# Nanobody substitutions against RPC12/RpoP

The target is DNA-directed RNA polymerase subunit RPC12/RpoP from Pseudonocardiaceae.

Target sequence: MAGEQHASYADWQRTYGEYYDALPDRPGTACPNCGHHELRLVFVADESDRMGYAQFSCAHCGFGIHISLTTVPEGVEFEPITTPVEVLNARLPDFTLVHPPDAVDDDIEEVRF

Starting nanobody, numbered sequentially along the chain: QLQLVESGGGLVQAGGSLRLSCTASGSTEIMGWFRQGPGKEREFVAVIFVLIGKAYYVDSVKGRFTISRDNAKNTLYLQMNSLKSEDTAVYYCAAMDAYDFTRWYWGKGTRVTVSS

This is the structural model for those sequences.
Amino acid sequence: MAGEQHASYADWQRTYGEYYDALPDRPGTACPNCGHHELRLVFVADESDRMGYAQFSCAHCGFGIHISLTTVPEGVEFEPITTPVEVLNARLPDFTLVHPPDAVDDDIEEVRF
Amino acid sequence: QLQLVESGGGLVQAGGSLRLSCTASGSTEIMGWFRQGPGKEREFVAVIFVLIGKAYYVDSVKGRFTISRDNAKNTLYLQMNSLKSEDTAVYYCAAMDAYDFTRWYWGKGTRVTVSS
């Protein structure tokens, strides 16, 4: 599944922003890494405020990013944050995580949207 | 593989309190508690987004349970007050691994029994 990593974290962030801004319409955005149109965006959020996290990945090359905190746009489906974790593991995409560039704390994801 | 170890369960009378702890073997940014009562499906209790401290609770525990984290010790807590018999369950600590963020892991659980 996983190919070679060519796209930077910044490329993935920009692509996420473009993909997100088109929702709920079906985005035509190409994967920043491999150029195929197999991007997936899965939200896990709470119904009360539509806030949570997201997984943004390419089903073709197997790379993606984790979005630590985001808001689900109106009209877009999401997995409830209350979903049992074993069910979430079955529904969330399996991908190779692209990490932020070298910074003081590489474990911290930038908050988007 | 992320390892999670729960502790602090026990027998307590209705109206009482317990504090559950969970230690994680690696970095986590999203952690939570789930429980499975006798003859029931596993259900969500609470989750915390560690970076900002934002927490969500199932309605049945709001105002009674508090999730929190000691970032220095990589330890998650669940303070359970005003316990009811329906809170009887095995409580599981769960977290997403900060290495791959694609998967939740959970521990073996700690038993809480609330007697009338």
């Amino acid at each position: 599944m996983a190919g070679e990593q060519h796209a930077s974290y910044a490329d993935w962030q920009r692509t996420y922003g473009e993909y997100y801004d088109a929702l709920p319409d079906r985005p035509g955005t190409a994967c920043p890494n491999c150029g195929h149109h197999e991007l997936r965006l899965v939200f896990v959020a709470d119904e009360s405020d539509r806030m949570g996290y997201a997984q943004f990945s390419c089903a073709h090359c197997g790379f993606g990013i984790h979005i630590s905190l985001t808001t689900v746009p109106e009209g877009v489906e999401f997995e409830p944050i209350t979903t049992p974790v074993e069910v979430l593991n079955a529904r969330l995409p399996d991908f190779t995580l692209v990490h932020p560039p070298d910074a003081v704390d590489d474990d911290i994801e930038e908050v988007r949207f | 593989q992320l390892q999670l170890v729960e502790s602090g369960g026990g027998l307590v009378q209705a109206g009482g309190s317990l504090r559950l702890s969970c230690t994680a073997s690696g970095s986590t940014e999203i952690m939570g508690w789930f429980r499975q009562g006798p003859g029931k499906e596993r259900e969500f209790v609470a989750v915390i987004f560690v970076l900002i401290g934002k927490a969500y609770y199932v309605d049945s525990v709001k105002g009674r349970f508090t999730i929190s984290r000691d970032n220095a010790k990589n330890t998650l807590y669940l303070q359970m007050n005003s316990l009811k018999s329906e809170d009887t369950a095995v409580y599981y600590c769960a977290a997403m691994d900060a290495y791959d963020f694609t998967r939740w892991y959970w521990g073996k659980g700690t038993r809480v029994t609330v007697s009338s």

All structures and outcomes here are computed rather than measured, so real binding may differ.

## 1. p.Arg103Ser

What happens when p.Arg103Ser puts a small, neutral residue in CDR3, the binder's third binding loop? The design ranks worse than the start, which remains the reference, meaning the best design so far. Arg103 only brushes the target's Asn89 and Asp94, and serine keeps just the light touch on Asn89. Losing a positive charge near an aspartate may explain the drop. Elsewhere, binder Glu29 gains a hydrogen bond to target His66, while binder Phe49 loses its packing with target Ile81.

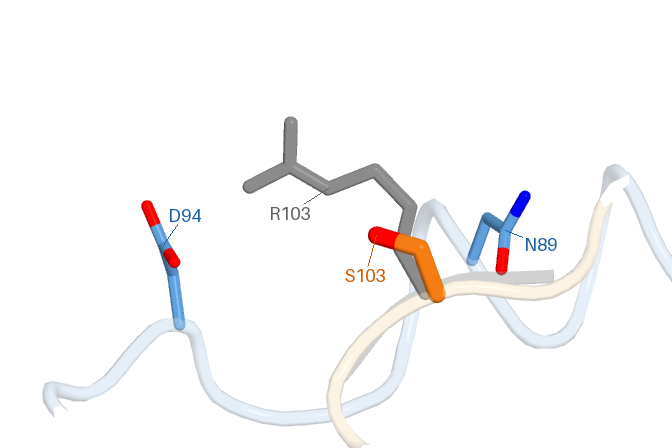
The p.Arg103Ser site, with the old side chain gray, the new one orange, and target Asn89 and Asp94 blue. The close-ups each come from a single predicted structure, whose polar contacts are dashed; the discussion ignores those that don't recur across predictions.

## 2. p.Val47Ile/p.Arg103Ser

How does the same serine fare with a larger residue just before CDR2, in p.Val47Ile/p.Arg103Ser? Predicted affinity is far lower than for the reference. Binder Val47 originally grazes target Ile81, but the new design cannot be placed reliably on the target. Since serine alone costs less, isoleucine appears to add to the damage, perhaps through crowding.

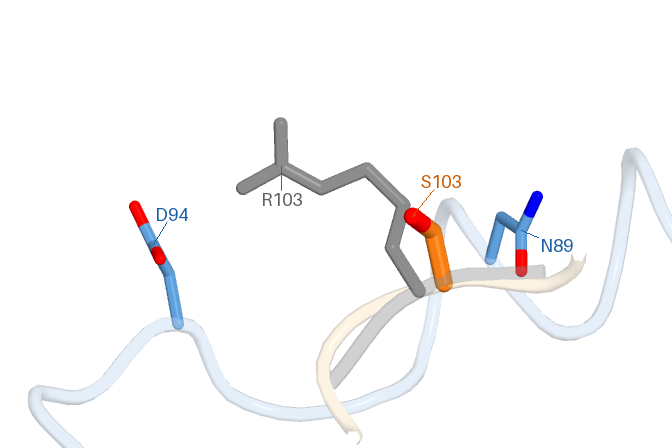
The p.Arg103Ser substitution beside target Asn89 and Asp94.

## 3. p.Glu29Asp/p.Trp104Asn

What follows from shrinking side chains in CDR1 and CDR3 with p.Glu29Asp/p.Trp104Asn? The pair is predicted to be severely damaging. In the reference, binder Glu29 just reaches target Ser68. Binder Trp104 does much more: it hydrogen-bonds to target Tyr53, rests against the helix residues Val85 and Leu88, and makes a backbone hydrogen bond with Asn89. No dependable complex emerges after the change. The missing ring is the likelier cause, though the pairing leaves that open.

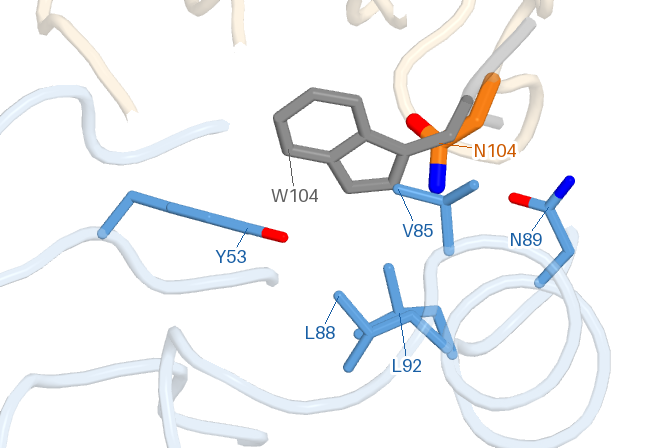
The p.Trp104Asn substitution, overlaid on the reference pose near target Tyr53, Val85, Leu88 and Asn89.

## 4. p.Leu51Arg

Does a positive charge in CDR2, from p.Leu51Arg, make a difference? It is expected to enhance affinity, and this design becomes the reference. Leu51 has no lasting contact with the target, whereas arginine lightly touches target Glu109. Binder Arg103 also settles against target Asn89. Attraction to the glutamate may help, although so faint a contact is only a partial explanation.

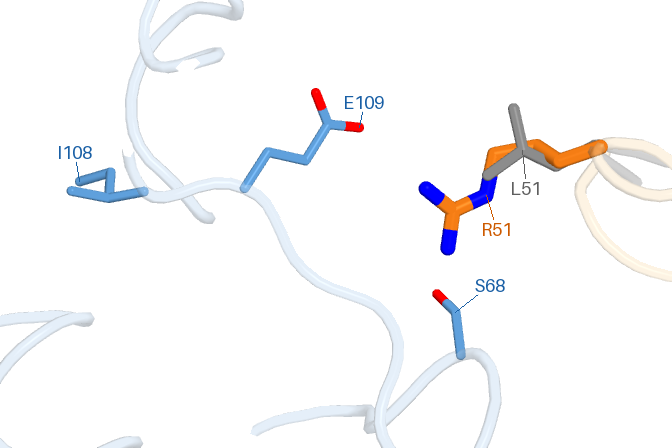
The p.Leu51Arg substitution with target Ser68, Ile108 and Glu109.

## 5. p.Phe49His/p.Arg103Lys

What if p.Phe49His/p.Arg103Lys exchanges one ring for another in CDR2 and one positive residue for another in CDR3? The design ranks far worse. Phe49 lies against target Gly52, Tyr53, Leu69 and Ile81; the more polar histidine leaves this patch to touch Ser68 and hydrogen-bond to its backbone. Binder Tyr56 also loses its hold on target Asp49.

Lys103, meanwhile, gains contacts. It packs against target Asn89 and Leu92, hydrogen-bonds to their backbones and forms a salt bridge with Asp94. The lost hydrophobic packing plausibly outweighs these gains, but neither substitution is tested alone.

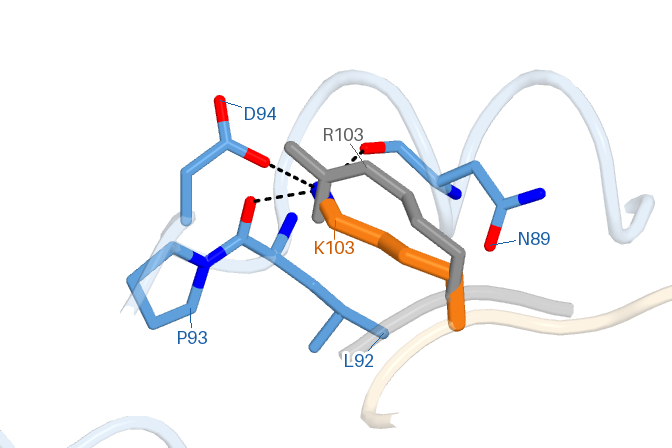
The p.Arg103Lys substitution among target Asn89, Leu92, Pro93 and Asp94.

## 6. p.Arg103Asn

Can a neutral amide stand in for arginine, as in p.Arg103Asn? This is expected to reduce affinity sharply. Arg103 leans on target Asn89 in the reference, and with asparagine the binder's placement becomes uncertain. Together with the serine result, this suggests that the position needs length, positive charge or both.

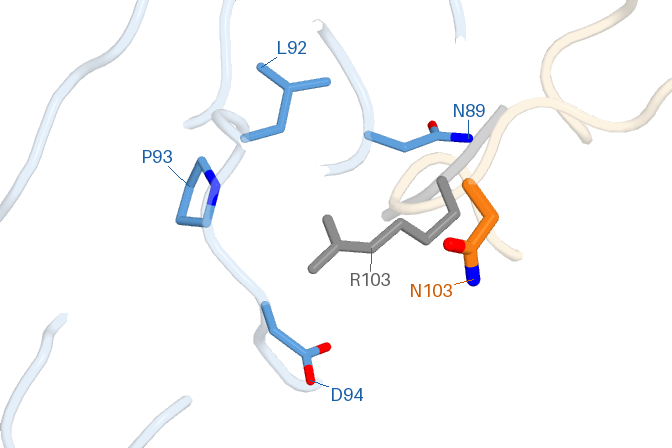
The p.Arg103Asn substitution with target Asn89, Leu92, Pro93 and Asp94.

## 7. p.Val47Met/p.Phe49Leu

How does p.Val47Met/p.Phe49Leu fare, given that both positions stay hydrophobic? Predicted affinity is much lower. The reference has binder Val47 at the edge of target Ile81 and binder Phe49 on the patch around target Tyr53 and Leu69, while this design finds no convincing bound arrangement. As with histidine, the patch may miss phenylalanine's flat, nonpolar ring, although the longer methionine could also be responsible.

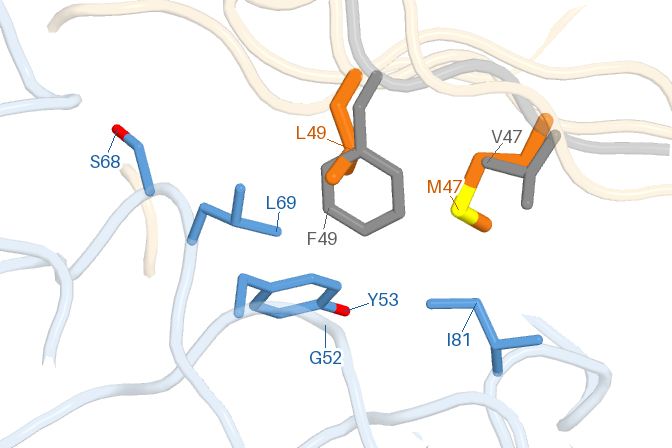
The p.Val47Met/p.Phe49Leu pair near target Gly52, Tyr53, Leu69 and Ile81.

## 8. p.Tyr56Phe

What does p.Tyr56Phe do by removing a hydroxyl just after CDR2? The substitution is predicted to be damaging. Tyr56 sits against target Asp46 and Asp49 and hydrogen-bonds to the latter. Phenylalanine keeps Asp46 and picks up Ile81, but loses Asp49. The hydroxyl probably suits this acidic stretch because it can donate a hydrogen bond to a carboxylate.

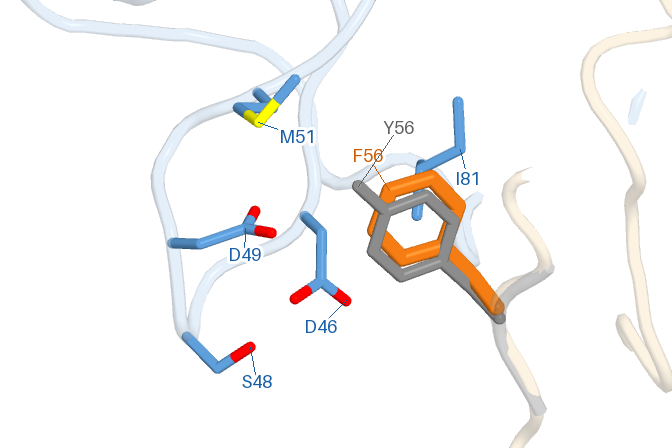
The p.Tyr56Phe substitution beside target Asp46, Asp49 and Ile81.

## 9. p.Lys54Leu/p.Met96Thr

Where does p.Lys54Leu/p.Met96Thr rank, with a charge removed from CDR2 and a side chain shortened in CDR3? It ranks worse than the reference. Lys54 makes a glancing contact with target Asp49, while leucine skims Met51 and Leu69 instead. Binder Met96 presses against target Tyr53, but threonine finds no stable partner, and binder Phe101 comes away from target Leu97. Either lost charge attraction or lost packing could account for the result.

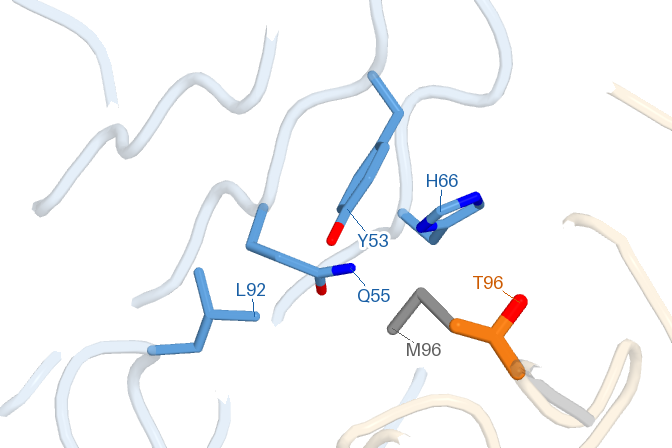
The p.Met96Thr substitution with target Tyr53, Gln55, His66 and Leu92.

## 10. p.Trp104Ser

What is the effect of p.Trp104Ser, which swaps a large CDR3 ring for a small polar group? It is expected to reduce affinity greatly. The binder no longer has a well-defined position on the target, and here the tryptophan change stands alone. Serine presumably cannot both reach target Tyr53 and cover Val85 and Leu88 as tryptophan does.

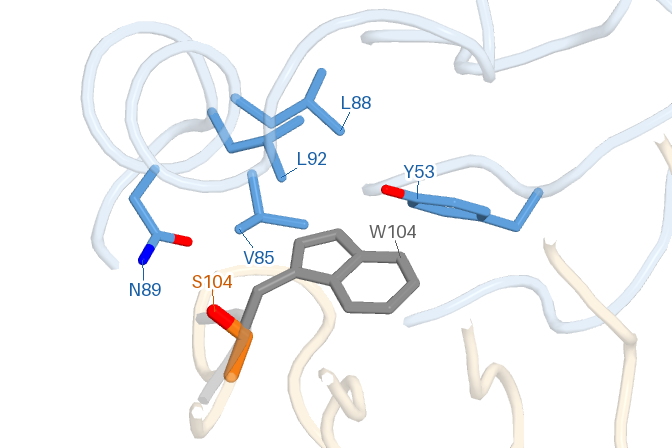
The p.Trp104Ser substitution, overlaid on the reference pose near target Tyr53, Val85, Leu88 and Asn89.

## 11. p.Ile52Val/p.Trp104Ile

How do the branched hydrophobic residues of p.Ile52Val/p.Trp104Ile compare with the originals? This design ranks far worse. Binder Ile52, in CDR2, contacts target Leu69 in the reference, but the new complex is too uncertain for its contacts to be read. Ile104 has neither tryptophan's broad face nor the ring NH available to target Tyr53. Hydrophobicity alone therefore seems insufficient there, though the smaller Val52 may contribute.

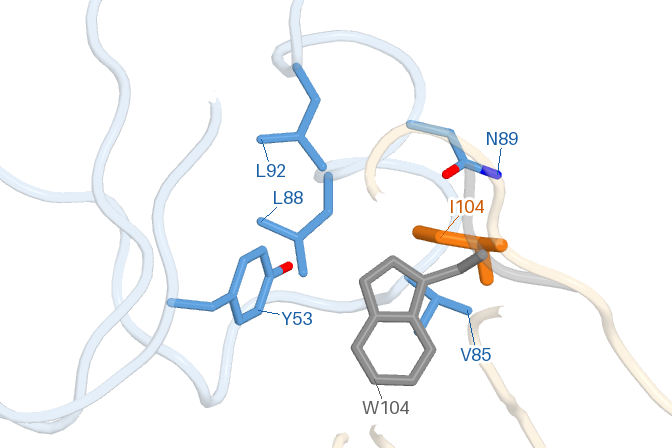
The p.Trp104Ile substitution, superimposed on the reference pose with target Tyr53, Val85, Leu88 and Asn89.

## 12. p.Ile52Phe

What happens when p.Ile52Phe places an aromatic ring in CDR2? Predicted affinity is higher, and the reference now carries Phe52 along with Arg51. Isoleucine packs only against target Leu69, whereas phenylalanine also covers Ser68 and Val111. Next door, binder Arg51 gains a hydrogen bond to target Ser68. The wider ring seems to fill space along this target loop and may help position its neighbor.

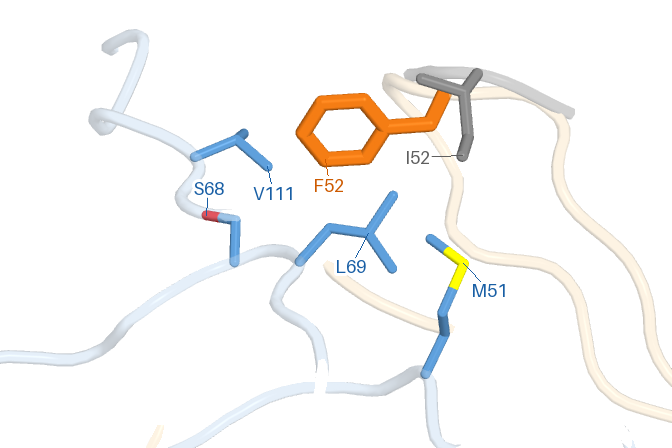
The p.Ile52Phe substitution among target Met51, Ser68, Leu69 and Val111.

## 13. p.Ala55Thr/p.Phe101Pro

What comes of p.Ala55Thr/p.Phe101Pro, with threonine at the end of CDR2 and proline in CDR3? The pair is predicted to be advantageous, and both substitutions join the reference. Neither alanine nor threonine at position 55 contacts the target consistently. Pro101 keeps phenylalanine's backbone hydrogen bond with target Gln55 and its packing against His66, gives up Leu97, and adds a backbone hydrogen bond with His66.

Binder Thr102 takes over the contact with target Leu97, and binder Arg103 forms a salt bridge with target Asp94. Proline may settle the loop into a suitable shape, but its share cannot be separated from threonine's.

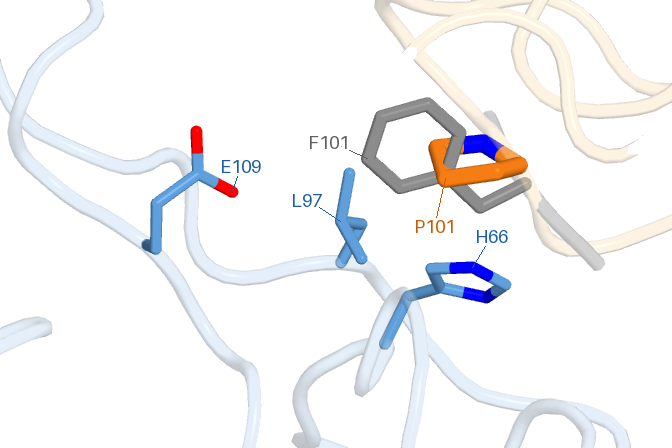
The p.Phe101Pro substitution with target His66, Leu97 and Glu109.

## 14. p.Pro101Asp/p.Trp104Arg

How does CDR3 respond to the opposite charges of p.Pro101Asp/p.Trp104Arg? The combination is predicted to be highly damaging. In the reference, these binder positions engage target Gln55, His66, Tyr53 and the helix around Val85; afterward, no trustworthy pose remains. Arginine is large, but its charge is probably a poor match for target Val85 and Leu88. This design alone cannot apportion the loss.

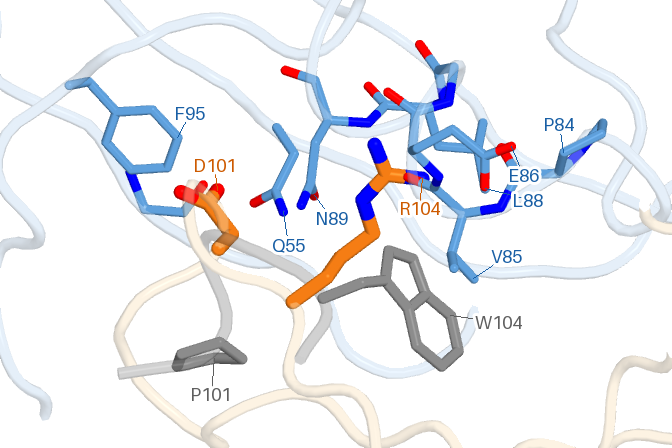
The p.Pro101Asp/p.Trp104Arg pair, overlaid on the reference pose near target Gln55, Val85, Leu88, Asn89 and Phe95.

## 15. p.Pro101Gln

Does it matter if p.Pro101Gln frees the backbone from proline's ring? The change is predicted to be tolerated, ranking about level, and the reference keeps proline. Glutamine preserves the backbone hydrogen bonds with target Gln55 and His66 and lies against both His66 and Leu97. Binder Glu29, however, loses its hydrogen bond and packing with target His66. Proline's rigidity thus appears dispensable.

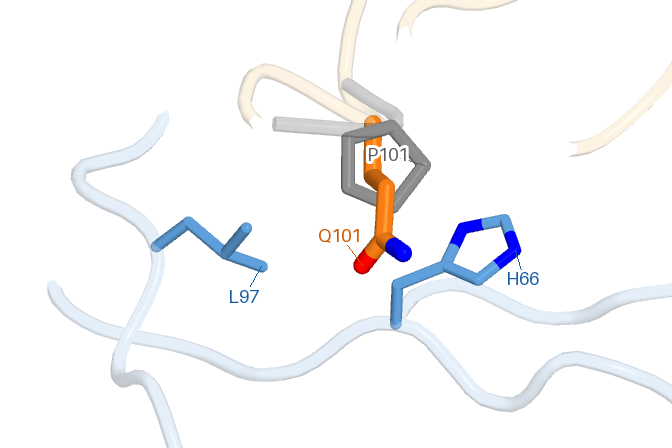
The p.Pro101Gln substitution beside target His66 and Leu97.

## 16. p.Pro101Asp

What does p.Pro101Asp do on its own? Predicted affinity is essentially unchanged, so the reference stays. Aspartate loses proline's contacts with target Gln55 and His66 and merely grazes Leu97. Binder Glu29 parts from target His66, and binder Arg103 loses its salt bridge with target Asp94.

In apparent compensation, binder Phe34, Ala98 and Tyr99 gain packing against target Pro84, His66 and His99, respectively. This tolerance points to p.Trp104Arg as the main source of damage in design 14.

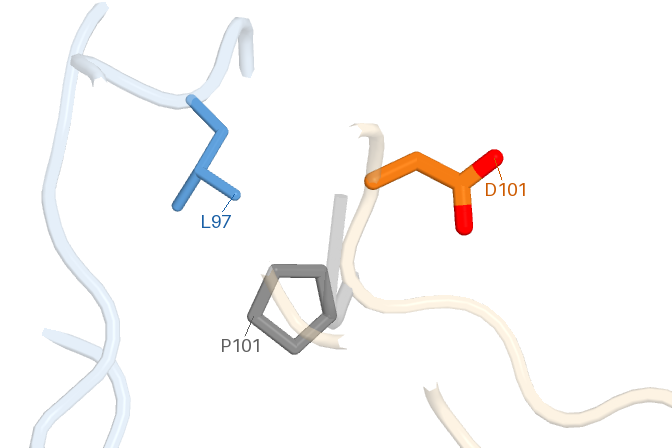
The p.Pro101Asp substitution near target Leu97, with the previous binder overlaid on the new pose.

## 17. p.Tyr99Phe

What if a CDR3 tyrosine loses its hydroxyl through p.Tyr99Phe? The design ranks about the same and is not carried forward. Both residues make a backbone hydrogen bond with target His99, which evidently does not need the hydroxyl. Compare binder Tyr56, where the same chemical change removes a hydrogen bond and lowers the ranking.

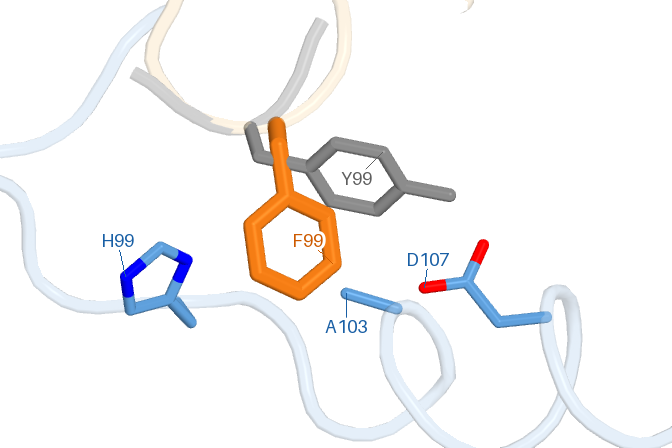
The p.Tyr99Phe substitution with target His99, Ala103 and Asp107.

## 18. p.Arg51Leu/p.Asp100Ile

How does p.Arg51Leu/p.Asp100Ile fare, trading charges in CDR2 and CDR3 for hydrophobic groups? It is expected to reduce affinity. Returning to leucine removes the hydrogen bond from binder Arg51 to target Ser68 and puts nothing steady in its place. Binder position 100 only brushes target Leu97 with either residue. Losing arginine is the likelier cause, in line with design 4, although Ile100 may play a part.

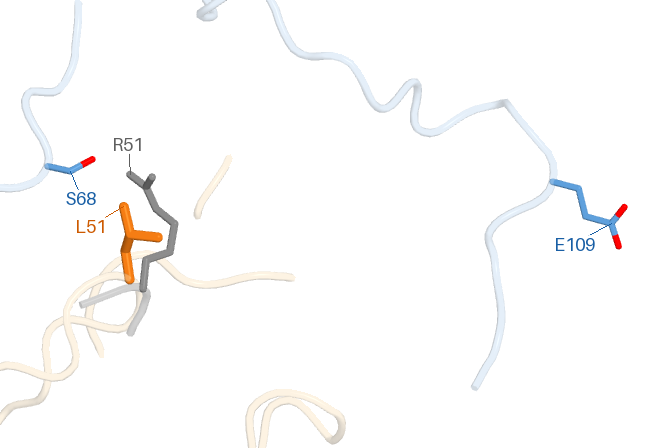
The p.Arg51Leu substitution beside target Ser68 and Glu109.

## 19. p.Ala94Tyr

What results when p.Ala94Tyr adds a ring at the base of CDR3? The design ranks worse, leaving the reference unchanged. Both side chains meet target Val85, but with tyrosine, binder Phe34 shifts from Val85 to Pro84 and binder Glu29 loses target His66. New packing of binder Met96 against target His66, and binder Trp104 against target Tyr53, does not appear to compensate. The extra bulk may disturb a close fit around the helix.

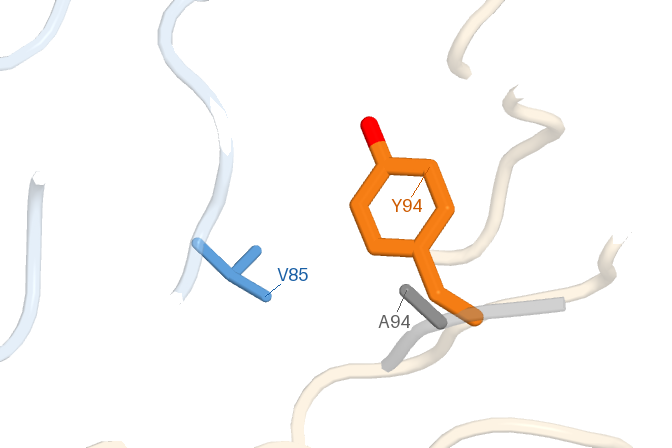
The p.Ala94Tyr substitution next to target Val85.

## The best design and what the target favors

Design 13 is the best overall and ranks far better than the start, with a confidently predicted interface. It carries p.Leu51Arg/p.Ile52Phe/p.Ala55Thr/p.Phe101Pro.

Its sequence is: QLQLVESGGGLVQAGGSLRLSCTASGSTEIMGWFRQGPGKEREFVAVIFVRFGKTYYVDSVKGRFTISRDNAKNTLYLQMNSLKSEDTAVYYCAAMDAYDPTRWYWGKGTRVTVSS

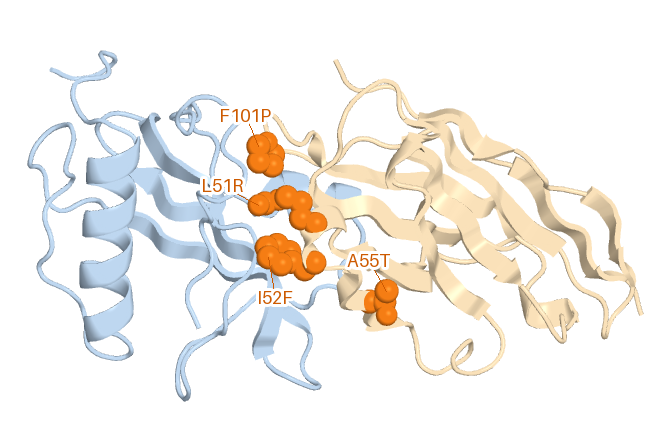
The whole final complex, with the target pale blue, the binder pale orange and the side chains that differ from the start as orange spheres.

The predictions favor a binder that covers the hydrophobic surface around target Tyr53, Leu69 and Val85. Binder Trp104 is the clearest requirement, offering a broad ring that can also hydrogen-bond. Phenylalanine is preferred over isoleucine at binder position 52 and probably belongs at 49, although that position changes only in pairs. Binder Ile30, Phe34, Phe44, Thr102 and Trp106 add packing, and Arg42 forms a salt bridge with target Glu86, but none of these is varied.

Around this core, the predictions favor polar groups with matching target partners: binder Arg51 with Ser68, binder Tyr56 with Asp49, and binder Arg103 with Asn89 and Asp94. Binder Lys54 and Met96 are supported only jointly, as are Thr55 and Pro101. There is freedom where the hydrogen bonds involve backbone, since position 99 accepts phenylalanine and position 101 accepts glutamine or aspartate.

The binder changes to avoid, by these predictions, are replacing Trp104, putting a short neutral residue at 103, removing the hydroxyl of Tyr56 and placing a bulky ring at 94. With less certainty, they also argue against enlarging Val47 or giving up the nonpolar ring of Phe49.